Researcher: The target is ORF28, with the sequence MTRLLTTKEVAQFLRKSPLWVRRQIRAGALRAVRVGRDYRVREEDLALFLGFNSDISVPIDQSGEAK

The starting minibinder is DELDEDTMATFAQILLFAAIRILKAIKSGKASKKDIKKLKNIHKLAENLEKMAKKKAKKAKKKDPKKAKKLEKIIKILKKVAKLIKKILKALMA

Structure prediction before any mutation:
């Protein structure tokens, strides 16, 4: 139930960069816990992000290019 | 570095949980047009993960039947997510 996900795993799932994921964490949009120098994301917090704060319209400079 | 099947199962459950949360919000009268965008995003992520799982399951079919079976369970979950989202979108657009 409370599996911790790495920023790399979350980024691969969302088809974003790990940097983009870290930006969401620092902005407070994606809740995470700090483990050493990295973040871990709880399953329930990612689910909340997707259902509550999941605006995937990201800055153009990553993967969110829209036409 | 592809996601392993255990991690894919976790993400499939996350997608299902997110879709159910949006359904509950709709039933309580709190849904908006922004929720349609979220549902479409969840559907797209589910489709991408299903494609990935199908590809891995095809590769594993002969060589690792346990892995293939686990991936098929993940595919079933993702089909449930897609079916749920279609039902919700149909209700919202009616």
């Amino acid at each position: 139930m409370t599996r911790l996900l790495t920023t790399k795993e979350v980024a691969q799932f969302l088809r974003k960069s790990p940097l983009w994921v870290r930006r969401q964490i620092r902005a407070g949009a994606l809740r995470a816990v700090r483990v050493g120098r990295d973040y871990r994301v709880r399953e329930e917090d990612l689910a909340l992000f997707l259902g509550f704060n999941s605006d995937i319209s990201v800055p153009i400079d990553q993967s969110g290019e829209a036409k | 570095d592809e996601l392993d099947e255990d991690t894919m199962a976790t993400f499939a459950q996350i997608l299902l949980f997110a879709a159910i949360r949006i359904l509950k919000a709709i039933k309580s009268g709190k849904a908006s047009k922004k929720d349609i965008k979220k549902l479409k995003n969840i559907h797209k992520l589910a489709e991408n993960l299903e494609k990935m799982a199908k590809k891995k399951a095809k590769k594993a079919k002969k060589k690792d039947p346990k892995k293939a079976k686990k991936l098929e369970k993940i595919i079933k979950i993702l089909k449930k997510v897609a079916k749920l989202i279609k039902k919700i979108l149909k209700a919202l657009m009616a």

Modeller: All structures and effects on binding here are a prediction model's best guesses, and none has been measured.

Researcher: The first variant changes the binder's F to H at position 11 and I to G at position 14. F11 sits among the target's L5, E9, V10, F13 and L46, and I14 against its E43, L46 and A47. Can it out-bind the starting design?

Modeller: No, it is predicted to fall far short, with no reliable placement. Both substitutions probably strip hydrophobic contact from the binder's first helix. The start remains the working design.

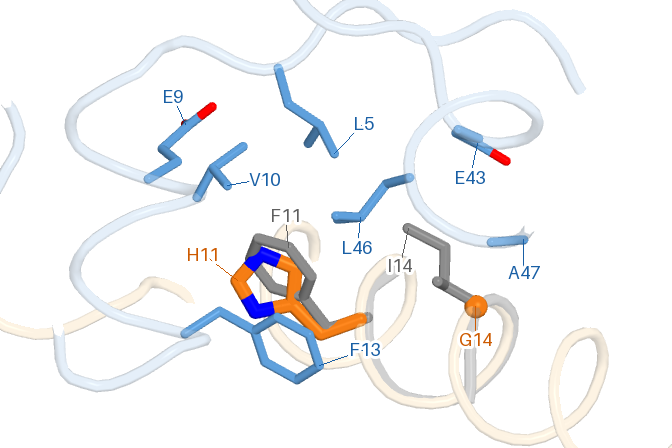
Substitutions at 11 and 14 near target L5, F13 and L46, overlaid on the earlier pose, with old side chains gray, new ones orange and target residues blue. Throughout, dashed lines are the polar contacts of just the one model drawn; only those that persist from model to model count as bonds in the text.

Researcher: Take K to N at position 37 and L to W at position 49, in the second helix. K37 has no lasting contact, and L49 grazes target F13. Is that an improvement?

Modeller: No, the predictions are roughly equal, so neither is kept. W49 meets target Q12 and F13 and hydrogen-bonds to the F13 backbone. But the binder shifts and its F11 leaves target L5 and L46, perhaps cancelling the gain.

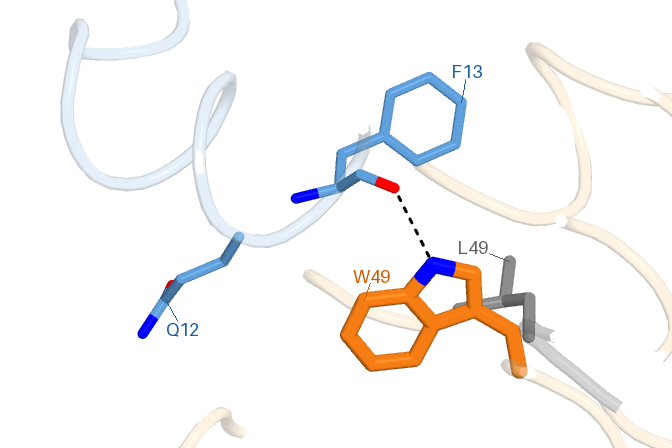
L to W at position 49, beside target Q12 and F13.

Researcher: Could L to F at position 3 and K to R at position 38 cost some grip? L3 touches target Q12 and F13, while K38 touches target G51 and F52, hydrogen-bonding to the F52 backbone.

Modeller: No, the predicted grip tightens, and this becomes the working design. F3 keeps the same partners. R38 keeps the hydrogen bond and extends along target N53 and S54, so its broader tip may suit that loop, though either substitution could be responsible.

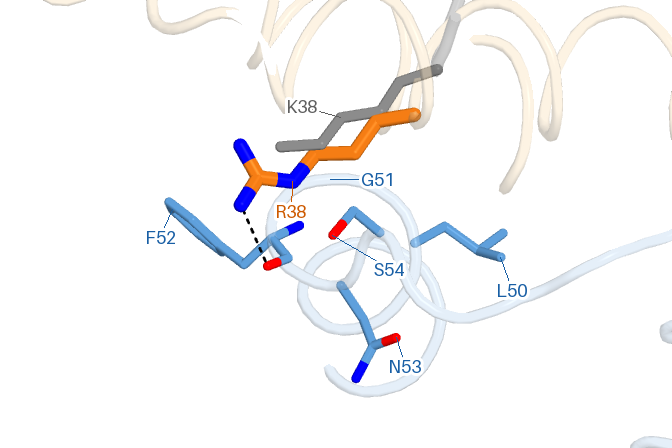
K to R at position 38, with target F52, N53 and S54.

Researcher: Do E to Q at position 2 and I to Y at position 22 weaken the interaction? E2 brushes target Q12, and I22 rests on target G51.

Modeller: No, the modelled interaction is essentially unaffected, and the working design stays. Y22 also reaches target F52, but the pose shifts and binder R38 loses that residue, apparently an even trade.

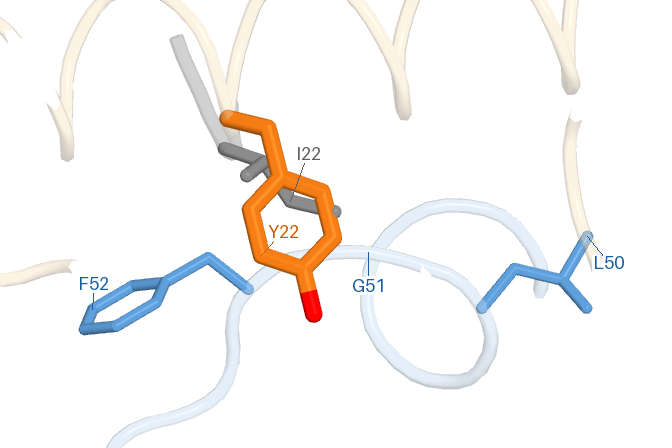
I to Y at position 22 near target G51 and F52, with the old binder overlaid on the new pose.

Researcher: Can F to Y at positions 11 and 17 out-bind the working design? F11 lies against target L5, E9, F13 and L46, while F17 skims target A47.

Modeller: No, predicted binding is far poorer, and the pose is uncertain. A hydroxyl may fit badly in the largely nonpolar site around position 11, though Y17 could contribute.

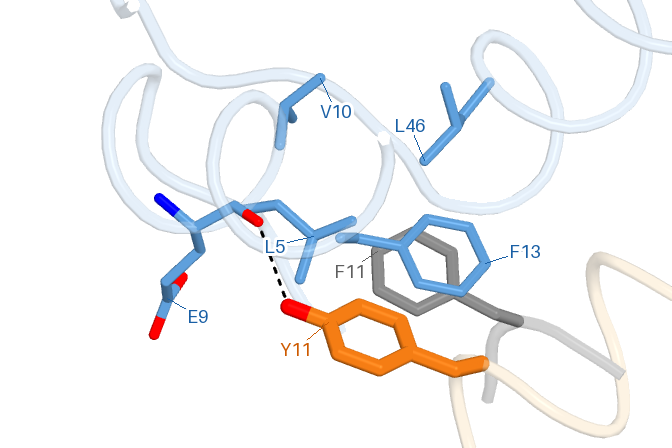
F to Y at position 11, among target L5, F13 and L46.

Researcher: Are D to I at position 6 and D to Y at position 35 an improvement? D6 just reaches target R3, and D35 has no regular partner.

Modeller: No, they are computed to be about equal and are not kept. I6 only brushes target R3, and Y35 target G51, probably too lightly to matter.

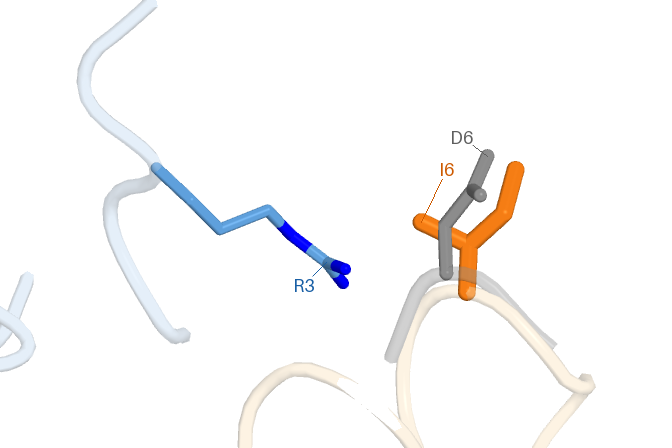
D to I at position 6, near target R3.

Researcher: Could F to I at position 11 and A to Q at position 18 loosen the grip? F11 occupies its site by target F13 and L46, and A18 faces target A47.

Modeller: Yes, the predicted grip loosens greatly, leaving no dependable pose. Branched isoleucine may fit the ring's site poorly, and glutamine may crowd a close approach between helices.

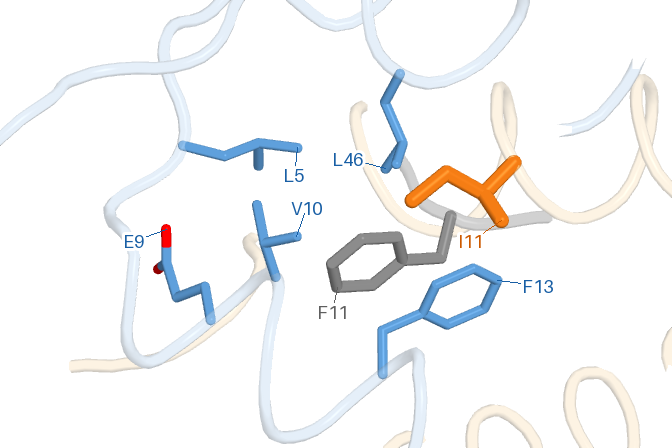
F to I at position 11, among target L5, F13 and L46.

Researcher: Do I to N at position 14 and E to Y at position 47 weaken the interaction? I14 touches target E43, L46 and A47, while E47 has no stable contact.

Modeller: Yes, severely in the prediction, which finds no convincing placement. I suspect the polar amide against target L46 and A47, since both variants that remove I14 fare badly, though neither changes it alone.

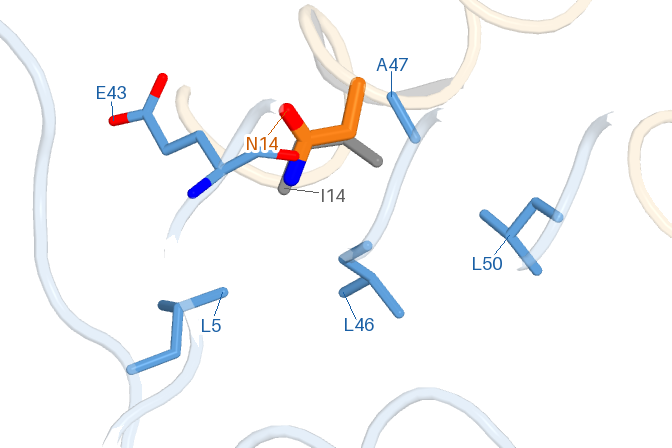
I to N at position 14 near target E43, L46 and A47, overlaid on the earlier pose.

Researcher: Can F to L at position 3 with K to Q at position 44 bind better? F3 touches target Q12 and F13, and K44 lies along target V58 and I60.

Modeller: No, a tie is predicted, so F3 and K44 stay. L3 contacts target E9 and Q12, while Q44 loses its partners. This hints that R38 mattered more than F3 in the earlier gain.

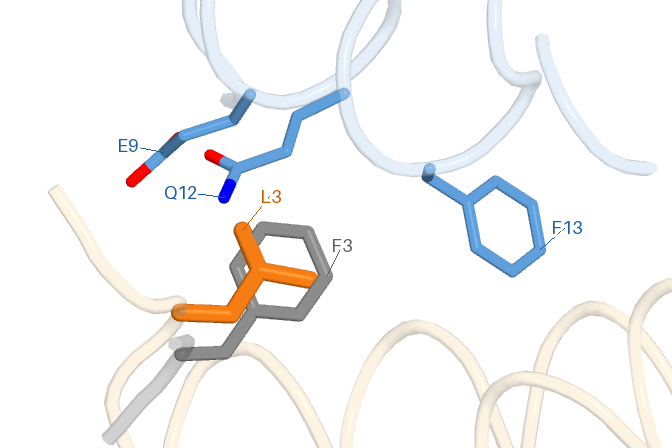
F to L at position 3, with target E9, Q12 and F13.

Researcher: Are D to L at position 1 and L to K at position 49 an improvement? D1 has a backbone hydrogen bond with target Q12, and L49 grazes target F13.

Modeller: No, they are a large predicted step backward, with no trustworthy pose. Such light contacts hardly explain it. Position 49 tolerated tryptophan, so a charge near target F13 may be the trouble.

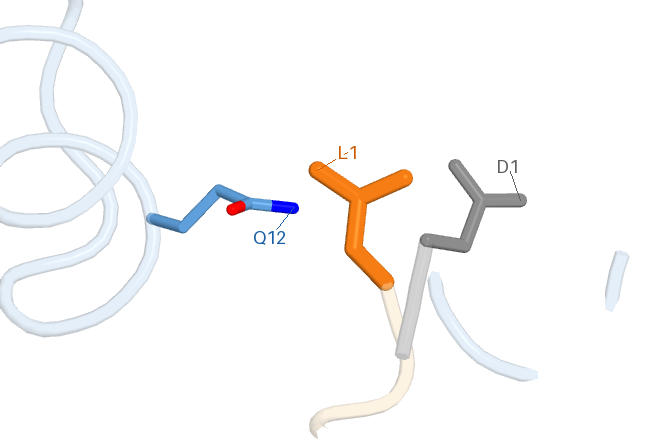
D to L at position 1, beside target Q12.

Researcher: Could K to R at position 44 and N to T at position 48 cost some grip? K44 touches target V58 and I60, and N48 touches target R15.

Modeller: Yes, the modelled grip loosens. R44 holds no lasting contact, and T48 scarcely reaches target R15. Losing K44's contacts was tolerated before, so I lean toward position 48 as the cause.

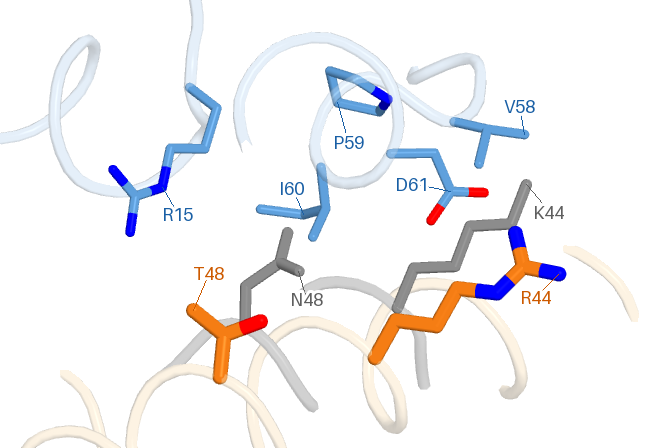
Substitutions at 44 and 48, with target R15, V58 and I60.

Researcher: Do L to F at position 15 and L to A at position 45 weaken the interaction? Both leucines touch target F13, and L45 also meets target L14 and V58.

Modeller: Yes, predicted binding drops sharply and the placement becomes unreliable. A ring could crowd target F13 while alanine leaves a hollow beside it.

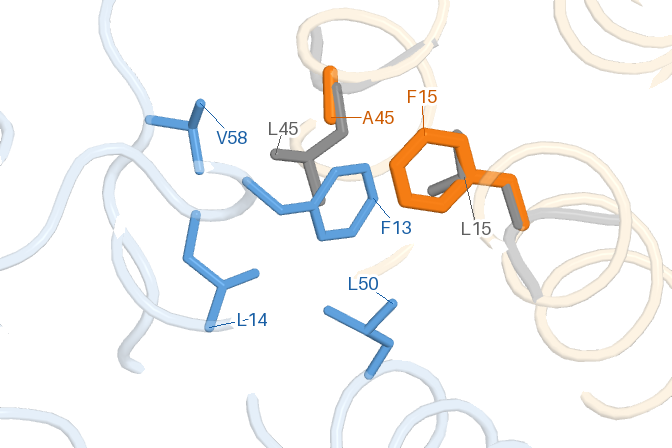
Substitutions at 15 and 45 near target F13 and L14, overlaid on the earlier pose.

Researcher: Can F to M at position 17 and R to I at position 21 out-bind the working design? F17 skims target A47, and R21 leans on target L48.

Modeller: Yes, they are predicted to, giving a new working design. M17 lies against target E43 and A47, I21 covers target A47, L48 and F52, and binder A25 also meets F52. Flexible methionine and nonpolar isoleucine probably match this mostly hydrophobic face better.

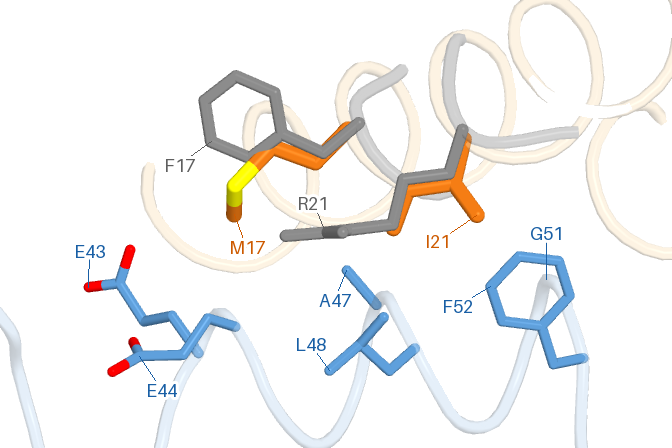
Substitutions at 17 and 21, with target E43, A47, L48 and F52.

Researcher: Are M to H at position 17 and I to T at position 22 an improvement? M17 touches target E43 and A47, and I22 touches target G51.

Modeller: No, the prediction is a step backward. H17 keeps only target A47, and T22 hydrogen-bonds to the target's G51 backbone. That bond seemingly cannot repay the lost nonpolar contact.

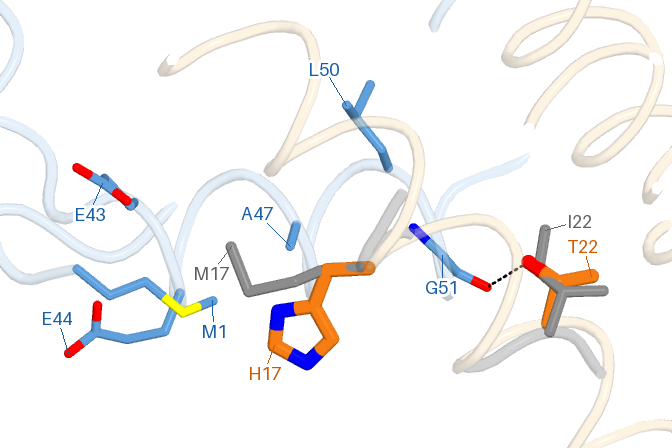
Substitutions at 17 and 22, with target E43, A47 and G51.

Researcher: Could T to R at position 10 and I to F at position 22 cost some grip? T10 touches target L5 and E43, and I22 sits on target G51.

Modeller: No, the computed grip tightens, and both enter the working design. R10 forms a salt bridge with target E43 and a hydrogen bond to the target's R3 backbone, despite R3's like charge. F22 rests on target G51, and binder A31 and D35 gain target F52. Both the charge pairing and a flat ring over glycine plausibly help.

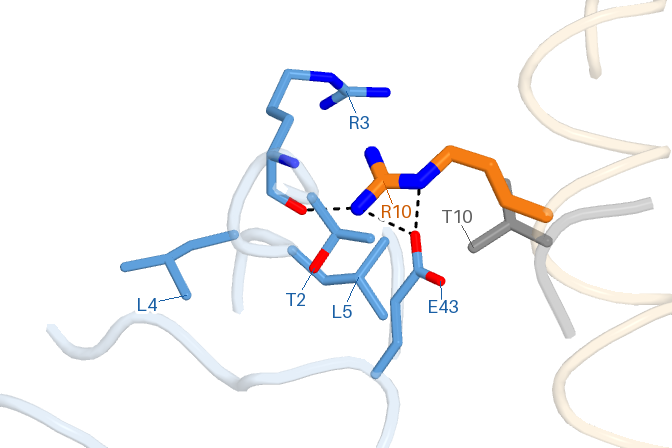
T to R at position 10, with target R3, L5 and E43.

Researcher: Do F to R at position 22 and N to D at position 48 weaken the interaction? F22 covers target G51, and N48 touches target R15.

Modeller: Yes, the predicted weakening is large. R22 hydrogen-bonds to the target's G51 backbone, but binder A25 and A31 lose target F52. D48 only grazes target R15, despite the opposite charges. As with threonine, a hydrogen bond at 22 seems a poor replacement for nonpolar cover.

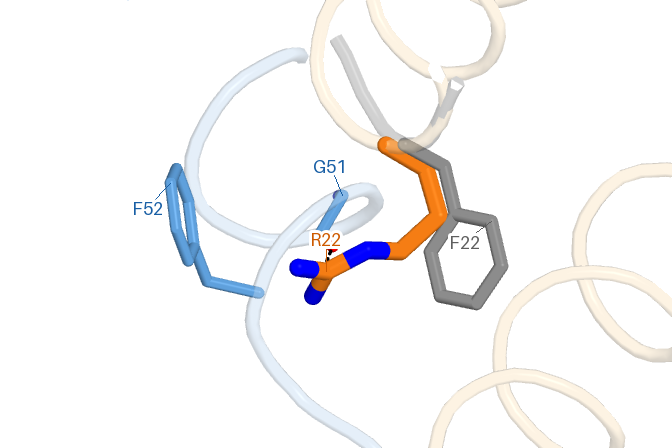
F to R at position 22 near target G51 and F52, with the old binder overlaid on the new pose.

Researcher: Can M to S at position 17 with D to M at position 35 bind better? M17 touches target E43 and A47, and D35 touches target F52.

Modeller: No, the variant is expected to fall far short. S17 hardly reaches target A47 and M35 finds no steady partner. Those losses probably outweigh a new salt bridge from binder R38 to target D55.

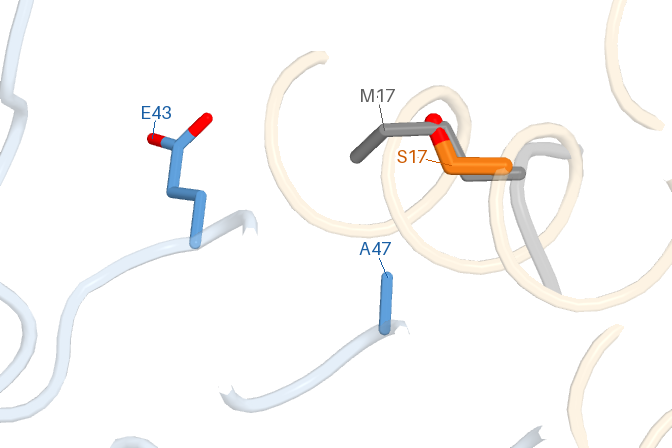
M to S at position 17, with target E43 and A47.

Researcher: Are L to V at position 15 and I to Y at position 42 an improvement? L15 touches target F13, and I42 touches target L50.

Modeller: No, they are a major predicted setback, with no settled pose. Valine may be too short and tyrosine too bulky for these close fits.

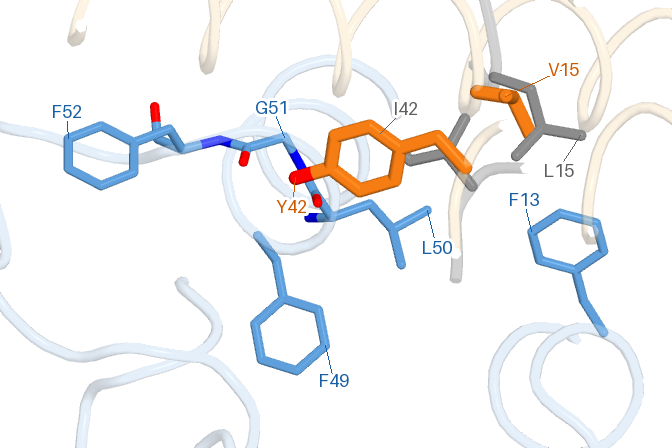
Substitutions at 15 and 42 near target F13 and L50, overlaid on the earlier pose.

Researcher: Could F to G at position 11 and K to A at position 37 cost some grip? F11 touches target L5, E9, F13 and L46, while K37 has no lasting contact.

Modeller: Yes, the modelled grip loosens. G11 merely brushes target F13, and A37 stays out of contact, so the missing ring is the likely cause. The loss is milder than with the other replacements at 11, but the working design and accompanying substitutions differ.

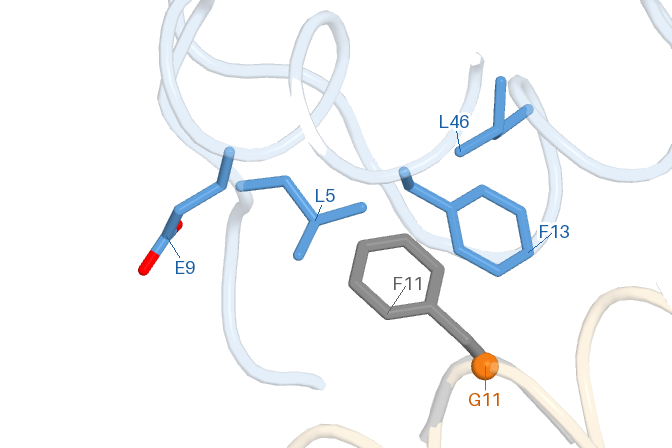
F to G at position 11, with target L5, E9, F13 and L46.

Researcher: Which design comes out best?

Modeller: The one carrying F3, R10, M17, I21, F22 and R38. It has a confidently modelled interface and is predicted to bind far better than the start. Its sequence is DEFDEDTMARFAQILLMAAIIFLKAIKSGKASKKDIKRLKNIHKLAENLEKMAKKKAKKAKKKDPKKAKKLEKIIKILKKVAKLIKKILKALMA

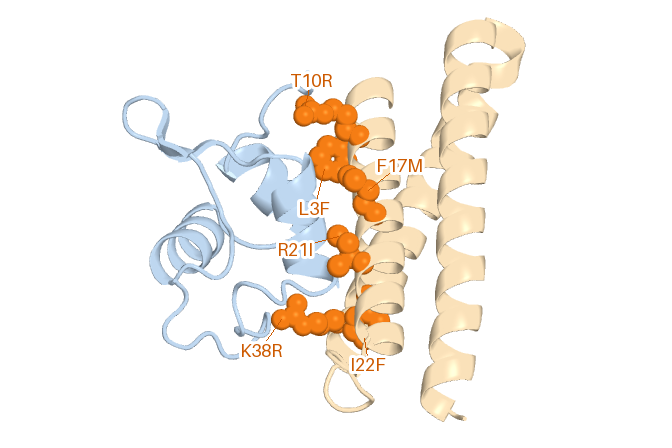
The final complex, with the target pale blue, the binder pale orange and side chains that differ from the start as orange spheres.

Researcher: What does this target want from a binder?

Modeller: The predictions favor a closely fitted hydrophobic core: binder F11, I14, L15, I42 and L45 against target L5, F13, L14, L46 and L50, with small A18 facing target A47. Beside it, they favor nonpolar M17, I21 and F22 across target A47, L48, G51 and F52. At the edges, they favor binder R10 pairing with target E43, R38 reaching the target's backbone, and N48 beside target R15.

They disfavor resizing the core residues, placing polar groups among them, or trading nonpolar contact at 17 and 22 for polar side chains. Because every substitution comes paired, these preferences at single positions remain inferences.